# A nanobody on a Photorhabdus bodei adhesin

The surface this nanobody covers on the Photorhabdus bodei adhesin combines a helical face, short strands and neighboring loops. Hydrophobic side chains lie there among polar and positively charged ones. All structures and binding outcomes described here are computed, and none has been measured.

Target sequence: MESKAYDSRLPIPEVTKASNGFEIKSNTKHTPGAQGFRPNAGVEPRNSLELFERSIPTKDPKIRLSIDSQGDIHRFFNESKDGTGAFHWSGSSGDKNNALGNRELKNFNKEIKELRNKK

Starting nanobody: QVQLAESGGGLVQAGGSLRLSCAASGRDFETLFSGWFRQAPGKERDFVAGIFWDGSDPYYADSVKGRFTITRDNYKNTLYLQMDSLKPEDTAVYYCKGLFYFEEDDEFEIVWGQGTLVTVSS

In silico complex, binder last:
């Protein structure tokens, strides 16, 4: 263990098969201290794998949503053209610099209601 | 729309207790999540405790586990925070948060209260 002050390592550094059958890997733009970090892109939580494993599908097959213990909604996105790529954490409603709000999430109102079942 | 109103804050000696209330009012809604957060002077807002729609498995920040208890009265649409064994580091403005769903419109709303100050003297 090098340092405990903050952790610049990606939460999910390698493509990982989640318990929901999908793959996930962190995007470096969301991790402070990682190469390519962008402060206004939002900060991926350290437990993003757990959040992804609880995620539900939406009507957009490239987007999955989950809710955390603080009541914040997390978005996961798959950019793959052929649908075989990994998902990435792409934002949350609780992010200090780039919070997803009602406008960003308005197309998923039914899915947001269903999150009550997937805490 | 839904409005949240906190009450119960005040000045208390270390080791004492307070109970905070957060009353929800407005149009007809379902509560998906309710929680308490706090912001100490010069600090970022921090999670304290949360509870989901079914009331099961309340969740607590490590710093308050065993001292604070979150509950919800669904008939009164009121969220509570019982704070026992208070410490000076618990001094903060306490905010309630709700995630509400409106079946009539198929819409949701994230709502914050205005906050209630808790001061714990040593």
């Amino acid at each position: 263990m090098e340092s405990k002050a903050y952790d610049s390592r990606l939460p999910i550094p390698e493509v990982t098969k989640a318990s929901n059958g999908f793959e996930i890997k962190s995007n470096t733009k969301h991790t402070p201290g990682a190469q390519g970090f962008r402060p206004n892109a939002g900060v991926e939580p350290r437990n993003s794998l757990e959040l992804f494993e609880r995620s539900i599908p939406t009507k957009d097959p490239k987007i999955r949503l989950s809710i955390d213990s603080q009541g914040d909604i997390h978005r996961f996105f798959n950019e793959s053209k052929d649908g075989t790529g990994a998902f990435h954490w792409s934002g949350s409603s609780g992010d200090k610099n780039n919070a997803l709000g009602n406008r960003e999430l308005k197309n998923f109102n039914k899915e947001i209601k269903e999150l009550r079942n997937k805490k | 729309q839904v409005q949240l109103a906190e009450s119960g804050g005040g000045l208390v000696q270390a080791g004492g207790s307070l109970r905070l209330s957060c009353a929800a009012s407005g149009r007809d809604f379902e509560t998906l999540f309710s929680g308490w957060f706090r912001q100490a002077p010069g600090k970022e807002r921090d999670f304290v405790a949360g509870i989901f729609w079914d009331g099961s498995d309340p969740y607590y920040a490590d710093s308050v586990k065993g001292r604070f208890t979150i509950t919800r009265d669904n008939y009164k649409n009121t969220l509570y925070l019982q704070m026992d064994s208070l410490k000076p580091e618990d001094t903060a403005v306490y905010y309630c948060k709700g995630l509400f769903y409106f079946e009539e419109d198929d819409e949701f709303e994230i709502v914050w209260g205005q906050g209630t100050l808790v001061t714990v003297s040593s």

Numbering runs sequentially along each chain, without an antibody numbering scheme. Each round makes substitutions in the incumbent, the best nanobody so far, and is judged against it.

## CDR3 and the center of the site

Round 1 changes two CDR3 residues, tyrosine 101 to glutamate and aspartate 106 to serine. Tyr101 rests against the target's Lys113, while Asp106 touches target Lys110 and hydrogen-bonds through its backbone to target Asn109. The calculation strongly disfavors the pair and yields no reliable pose. Lost aromatic packing or lost charge near Lys110 could be responsible.

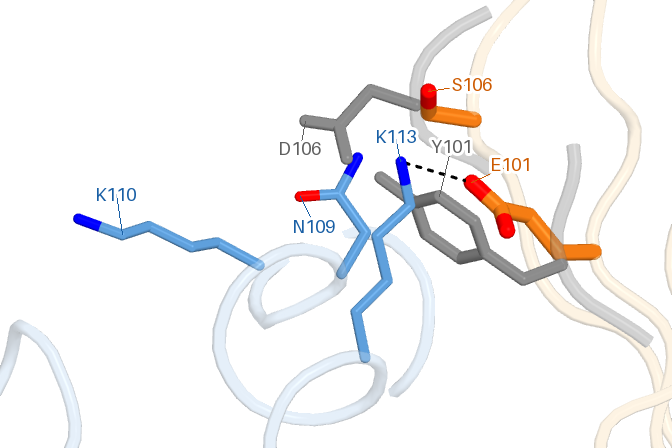
Tyrosine 101 to glutamate and aspartate 106 to serine near target Asn109, Lys110 and Lys113, with old side chains gray, new ones orange and target residues blue. In every panel, a dashed line is a polar contact in that particular model; only those that persist from model to model count as bonds in the text.

Round 2 takes phenylalanine 33 to leucine in CDR1 and phenylalanine 108 to aspartate in CDR3. The first ring lies on the target's Gln70 and Gly71, the second on its Asn102, Leu105, Asn109 and Ile112. The variant ranks far worse, with no dependable placement. A carboxylate against leucine and isoleucine is probably costly, though either substitution could be at fault.

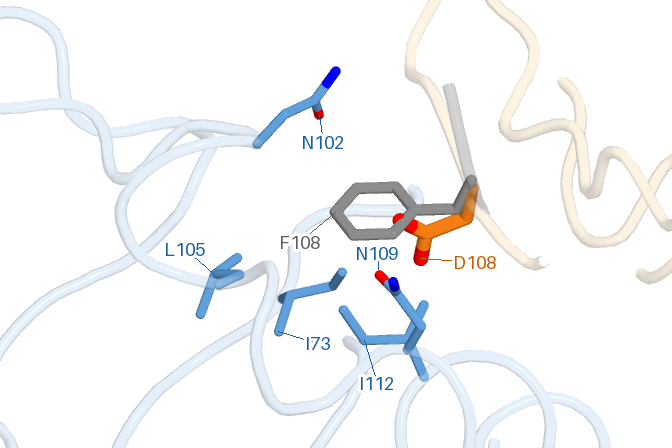
Phenylalanine 108 to aspartate, overlaid on the earlier pose, near target Leu105 and Ile112.

Round 3 changes leucine 99 to proline, at a CDR3 position that contacts target Ile73. This is heavily disfavored, and the model cannot settle on a complex. Proline has less reach and no backbone NH, so it may both remove packing and distort the loop.

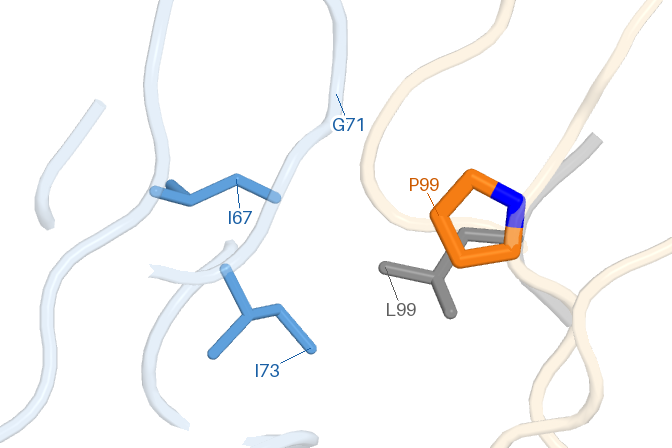
Leucine 99 to proline, overlaid on the earlier pose, near target Ile67, Gly71 and Ile73.

Round 4 combines lysine 97 to valine, aspartate 106 to valine and phenylalanine 108 to tryptophan. Lys97 forms a salt bridge with target Asp72 and a hydrogen bond to the target's Gln70 backbone; the other two lie along the helical face. The combination ranks far worse and has no credible pose. Valine cannot make either of the lysine's bonds, a plausible but unisolated cause.

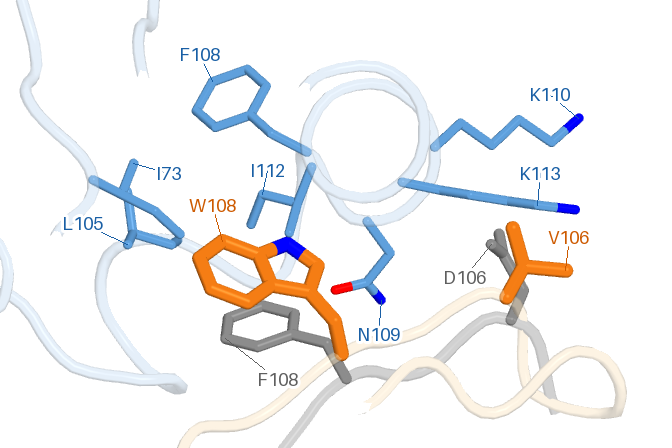
Phenylalanine 108 to tryptophan and aspartate 106 to valine, overlaid on the earlier pose, near target Leu105, Asn109, Lys110 and Ile112.

## The hydrophobic surface around the target's Ile67 and Ile112

In round 5 the substitution is phenylalanine 52 to isoleucine. This CDR2 ring spans the target's Ile67, Ser69 and Lys119. The variant ranks worse. Ile52 reaches only Ile67, and the binder's Ser56 loses its hydrogen bond to Lys119, suggesting that the smaller, branched side chain covers too little of this patch.

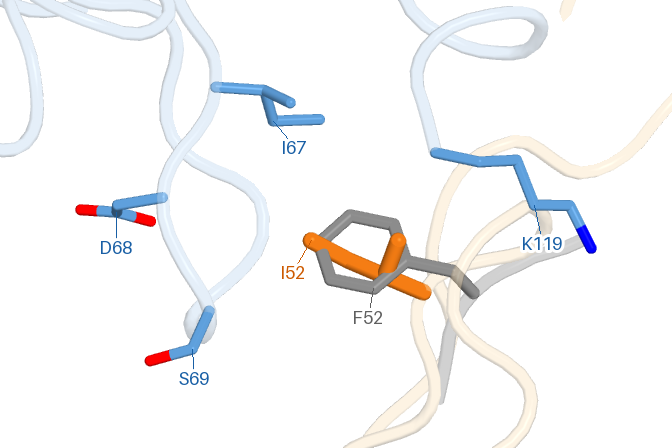
Phenylalanine 52 to isoleucine beside target Ile67, Ser69 and Lys119.

Round 6 makes phenylalanine 108 to tryptophan alone, replacing the ring that sits on target Asn102, Leu105, Asn109 and Ile112. The calculation favors it, and it becomes the incumbent. Trp108 keeps those contacts, extends to target Ile73 and hydrogen-bonds to Asn109. An indole offers more surface and an NH donor, which seems to suit this partly polar site. The setback in round 4 therefore probably comes from one or both valines.

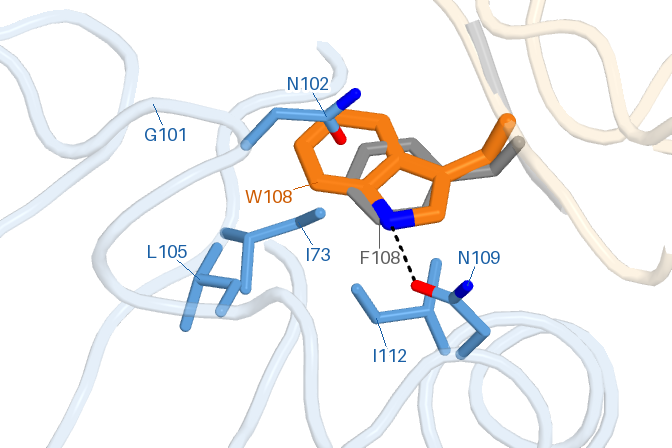
Phenylalanine 108 to tryptophan among target Ile73, Asn102, Leu105, Asn109 and Ile112.

Round 7 pairs leucine 32 to isoleucine with serine 34 to threonine in CDR1. Leu32 touches target Ile112 and Arg116, while Ser34 has no lasting contact. This pair ranks better, and both substitutions are carried forward. Their own contacts are unchanged, but the binder's Trp53 gains a hydrogen bond to the Arg116 backbone and its Leu99 packs against target Ile73. Binder Phe37 and Phe52 leave target Gln70 and Ser69, respectively. The branched side chains may subtly reshape CDR1, but the contacts offer no clear explanation.

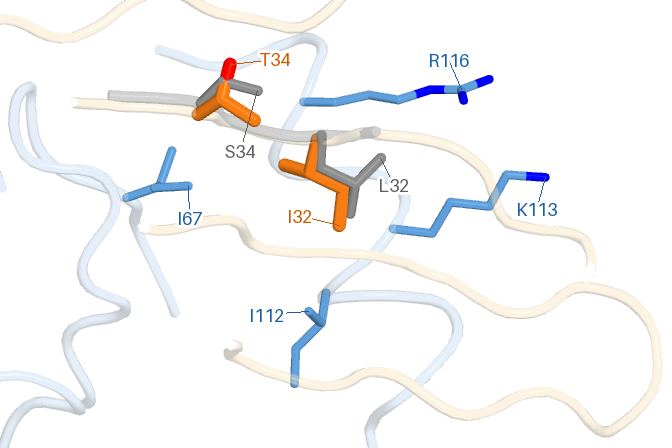
Leucine 32 to isoleucine and serine 34 to threonine, with target Ile112 and Arg116.

Round 8 tries aspartate 106 to tryptophan with tryptophan 108 to glutamine. Asp106 now forms a salt bridge with target Lys110, and Trp108 lies between target Ile73 and the helical face, hydrogen-bonding to Asn102 and Asn109. The result is strongly disfavored, with no trustworthy pose. Glutamine can hydrogen-bond but lacks the indole's broad surface, and the lost salt bridge may matter too.

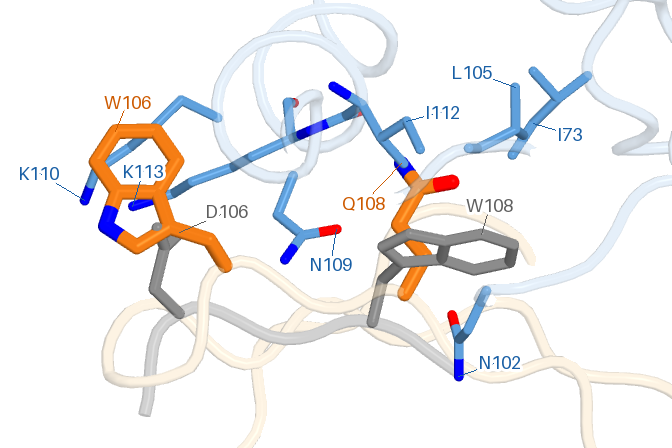
Tryptophan 108 to glutamine and aspartate 106 to tryptophan, overlaid on the earlier pose, near target Leu105, Asn109, Lys110 and Ile112.

## The target's Gln70 loop and basic edge

Round 9 brings phenylalanine 52 to tryptophan, tyrosine 59 to arginine and glutamate 107 to lysine. Phe52 contacts target Ile67 and Lys119, Tyr59 covers target Ser69, and Glu107 grazes target Asn102 and Asn109. Together they rank far worse. Trp52 keeps the same partners, Arg59 only brushes Ser69, and Lys107 meets target Lys106. Despite some new contacts along the helix, the binder loses Glu30's salt bridge to Lys113 and its hydrogen bonds to the Gln70 and Arg116 backbones. Added positive charge may suit this basic surface poorly.

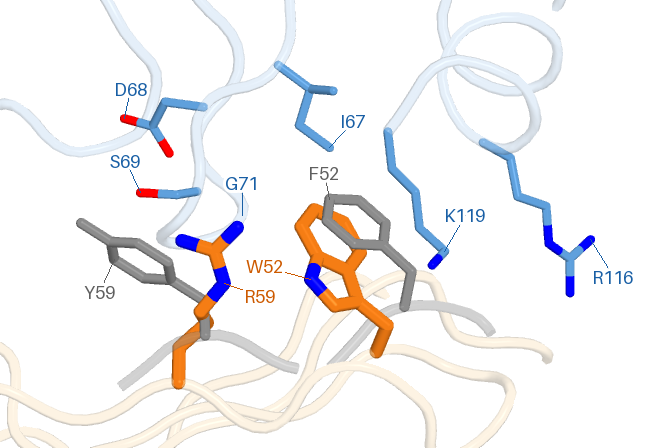
Phenylalanine 52 to tryptophan and tyrosine 59 to arginine beside target Ile67, Ser69 and Lys119.

Round 10 changes phenylalanine 33 to serine, where the ring lies across target Ser69, Gln70 and Gly71. The calculation disfavors this by a wide margin and finds no convincing complex. Glycine leaves backbone exposed for a flat ring to cover, and serine is presumably too small to do so.

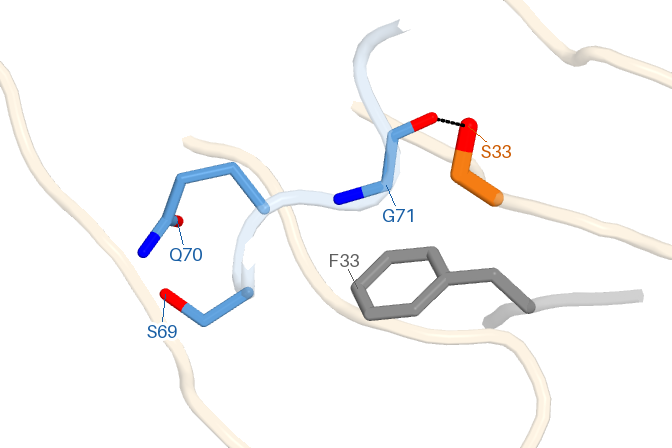
Phenylalanine 33 to serine at target Ser69, Gln70 and Gly71.

For round 11, the substitution is serine 56 to methionine, at a CDR2 residue that hydrogen-bonds to target Lys119. The ranking is essentially unchanged, and the incumbent stays. Met56 only skims Lys119, while binder Phe37 regains target Gln70. The hydrogen bond appears dispensable, perhaps because water can satisfy the lysine equally well.

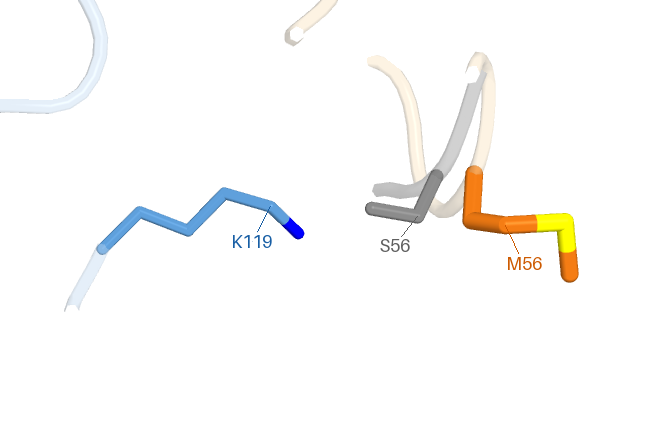
Serine 56 to methionine next to target Lys119.

Round 12 combines glutamate 30 to aspartate, serine 56 to tyrosine and tyrosine 101 to glutamate. Glu30 forms salt bridges with target Lys113 and Arg116, Ser56 bonds to target Lys119, and Tyr101 leans on Lys113. This variant ranks worse. Asp30 keeps Lys113 but misses Arg116, and Tyr56 finds no stable partner. Glu101 touches Lys113 and hydrogen-bonds to target Asn109. Aspartate's shorter reach is one possible cause among the three substitutions.

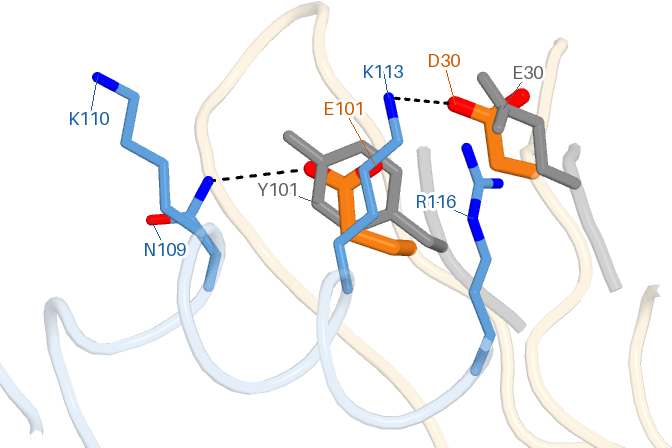
Tyrosine 101 to glutamate and glutamate 30 to aspartate near target Asn109, Lys113 and Arg116.

Round 13 takes isoleucine 32 to tryptophan, replacing a side chain set against target Ile112 and Arg116. It is sharply disfavored. Trp32 trades Ile112 for target Lys113, and although some packing appears elsewhere, the binder's Glu30, Trp53 and Ser56 lose polar bonds to Lys113, Arg116 and Lys119, respectively. The indole seems too bulky here and probably displaces its neighbors.

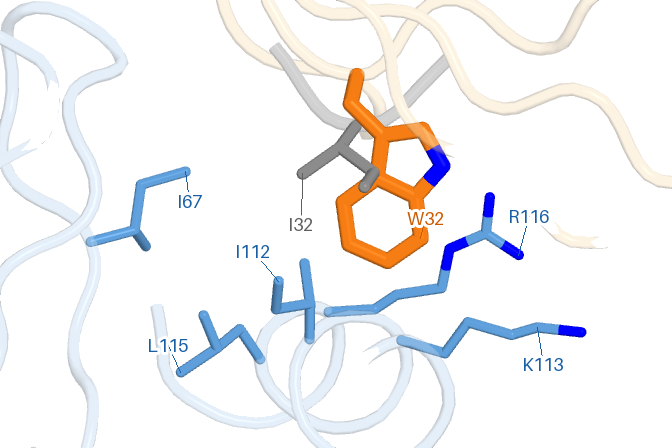
Isoleucine 32 to tryptophan against target Ile112, Lys113 and Arg116.

Round 14 makes phenylalanine 33 to leucine by itself, over target Ser69, Gln70 and Gly71. The variant ranks far worse and cannot be placed reliably. Leucine is hydrophobic too, so the position likely depends on the ring's size and flatness. This substitution alone could account for round 2.

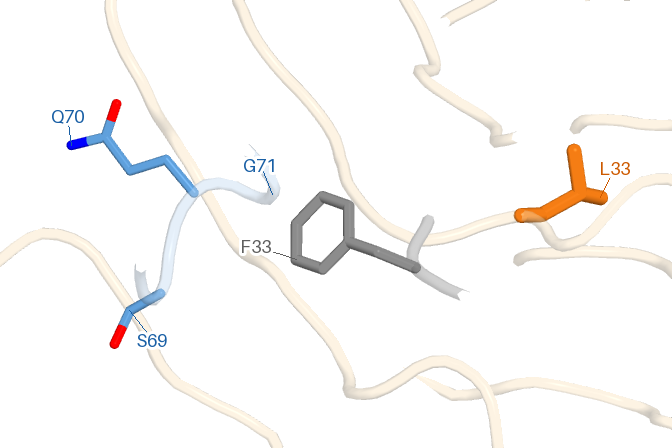
Phenylalanine 33 to leucine, overlaid on the earlier pose, at target Ser69, Gln70 and Gly71.

Round 15 joins phenylalanine 33 to isoleucine with tyrosine 59 to lysine. Both rings contact target Ser69, and Phe33 continues over Gln70 and Gly71. The calculation strongly disfavors the pair, leaving the pose uncertain. That fits a need for a ring at position 33, although Lys59 may contribute.

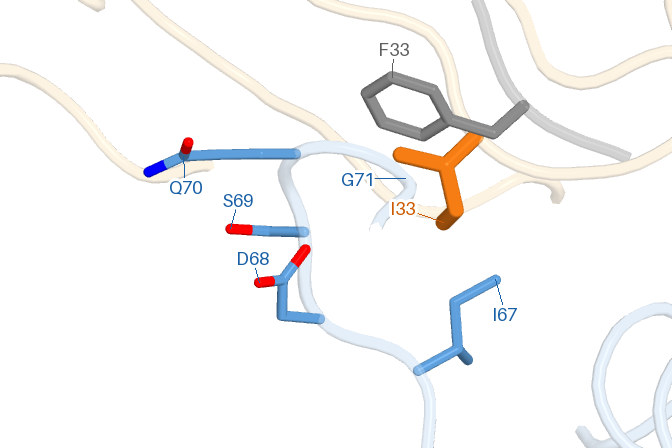
Phenylalanine 33 to isoleucine beside target Ser69, Gln70 and Gly71.

## The helical face around the target's Asn109

Round 16 makes serine 56 to aspartate, tyrosine 101 to leucine and glutamate 107 to threonine. Ser56 bonds to target Lys119, Tyr101 touches target Lys113, and Glu107 lightly contacts target Asn102 and Asn109. The calculation favors this set, which becomes the incumbent.

Asp56 has no persistent contact, but Leu101 fits against the target's Asn109, Ile112 and Lys113. Thr107 packs against target Asn102 and Lys106, and its backbone hydrogen-bonds to Asn109. Other contacts shift: binder Ile32 leaves Ile112, and Trp53 loses its bond to Arg116. A closer fit of CDR3 to the helix is the likely gain, though no single substitution can be credited.

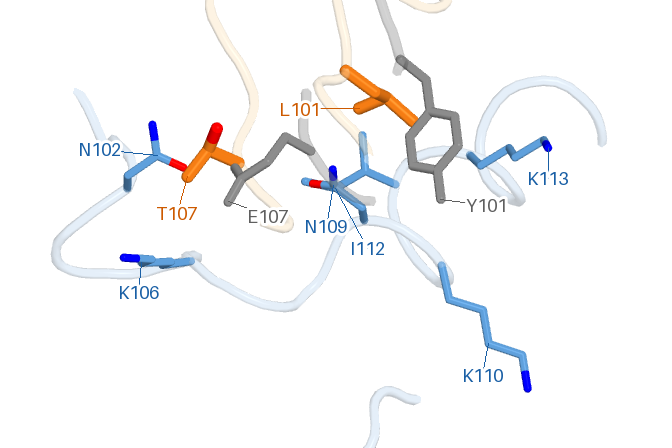
Tyrosine 101 to leucine and glutamate 107 to threonine near target Asn102, Lys106, Asn109, Ile112 and Lys113.

Round 17 tries phenylalanine 33 to proline and aspartate 106 to leucine. Phe33 covers target Gln70 and Gly71, while Asp106 now touches target Asn107 and Asn109 and hydrogen-bonds to their backbones. The design ranks far worse, without a dependable pose. Losing the ring may be enough, and leucine also lacks a polar side chain for this loop.

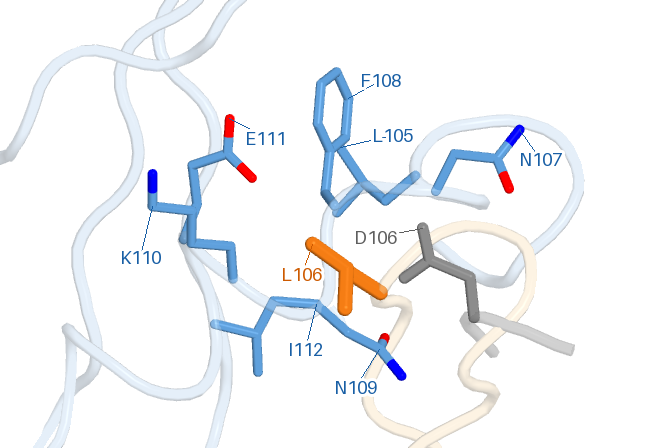
Aspartate 106 to leucine, overlaid on the earlier pose, near target Asn107, Asn109 and Lys110.

Round 18 combines isoleucine 32 to leucine, aspartate 56 to glutamate and tryptophan 108 to phenylalanine. Ile32 touches target Lys113 and Arg116, and Asp56 has no regular partner. Trp108 nestles among the target's Ile73, Ser93, Leu100, Gly101, Asn102, Leu105 and Ile112, hydrogen-bonding to Asn102 and the Leu105 backbone.

These substitutions are strongly disfavored, and the pose moves. Phe108 covers a smaller patch without hydrogen bonds, Leu32 touches target Ile67 and Arg116, and Glu56 remains unpaired. Binder Glu30 loses Lys113, and Lys97 loses its bond to target Gln70. Undoing substitutions from rounds 6 and 7 probably explains much of the drop.

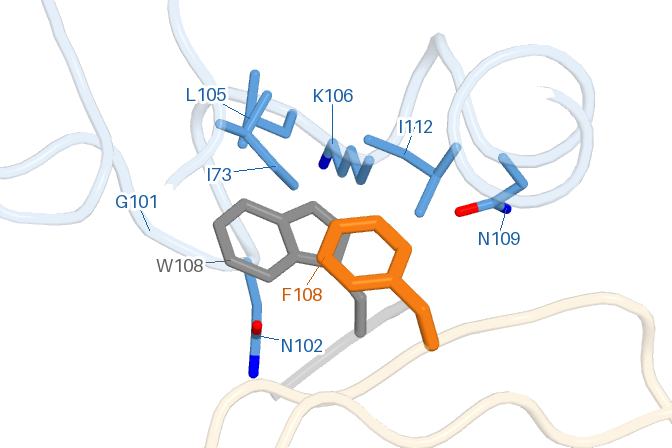
Tryptophan 108 to phenylalanine among target Ile73, Asn102, Leu105 and Ile112.

## The interface as a whole

The best design overall comes from round 16 and carries Ile32, Thr34, Asp56, Leu101, Thr107 and Trp108. It ranks far better than the starting nanobody, and its interface is predicted with confidence.

Final nanobody: QVQLAESGGGLVQAGGSLRLSCAASGRDFETIFTGWFRQAPGKERDFVAGIFWDGDDPYYADSVKGRFTITRDNYKNTLYLQMDSLKPEDTAVYYCKGLFLFEEDDTWEIVWGQGTLVTVSS

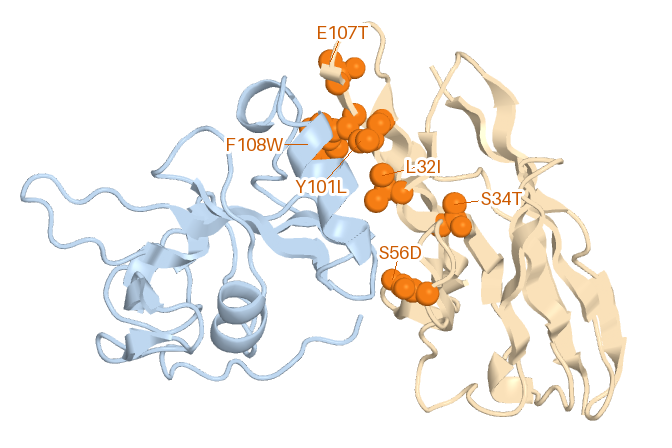
The final complex, with the target pale blue, the binder pale orange and side chains that differ from the start as orange spheres.

The predictions favor aromatic anchors on the binder: tryptophan at 108 between the target's Ile73 and helical face, and phenylalanine at 33 over its Gln70 and Gly71. Around them, they favor keeping Phe52 on target Ile67 and Leu99 on target Ile73. Medium-sized aliphatic residues at 32 and 101 and threonine at 107 fit along the helix, though these gains come from combined substitutions.

The favored designs also retain the binder's Glu30 opposite Lys113 and Arg116, Lys97 opposite Asp72, Tyr59 on Ser69, and Asp106 beside Asn109. None of these is tested alone, so their individual importance is less certain. Position 56 appears tolerant.

The calculations argue against shrinking the rings at 33, 52 or 108, putting tryptophan at 32 or proline at 99, and, more tentatively, adding positive charge against this already basic surface.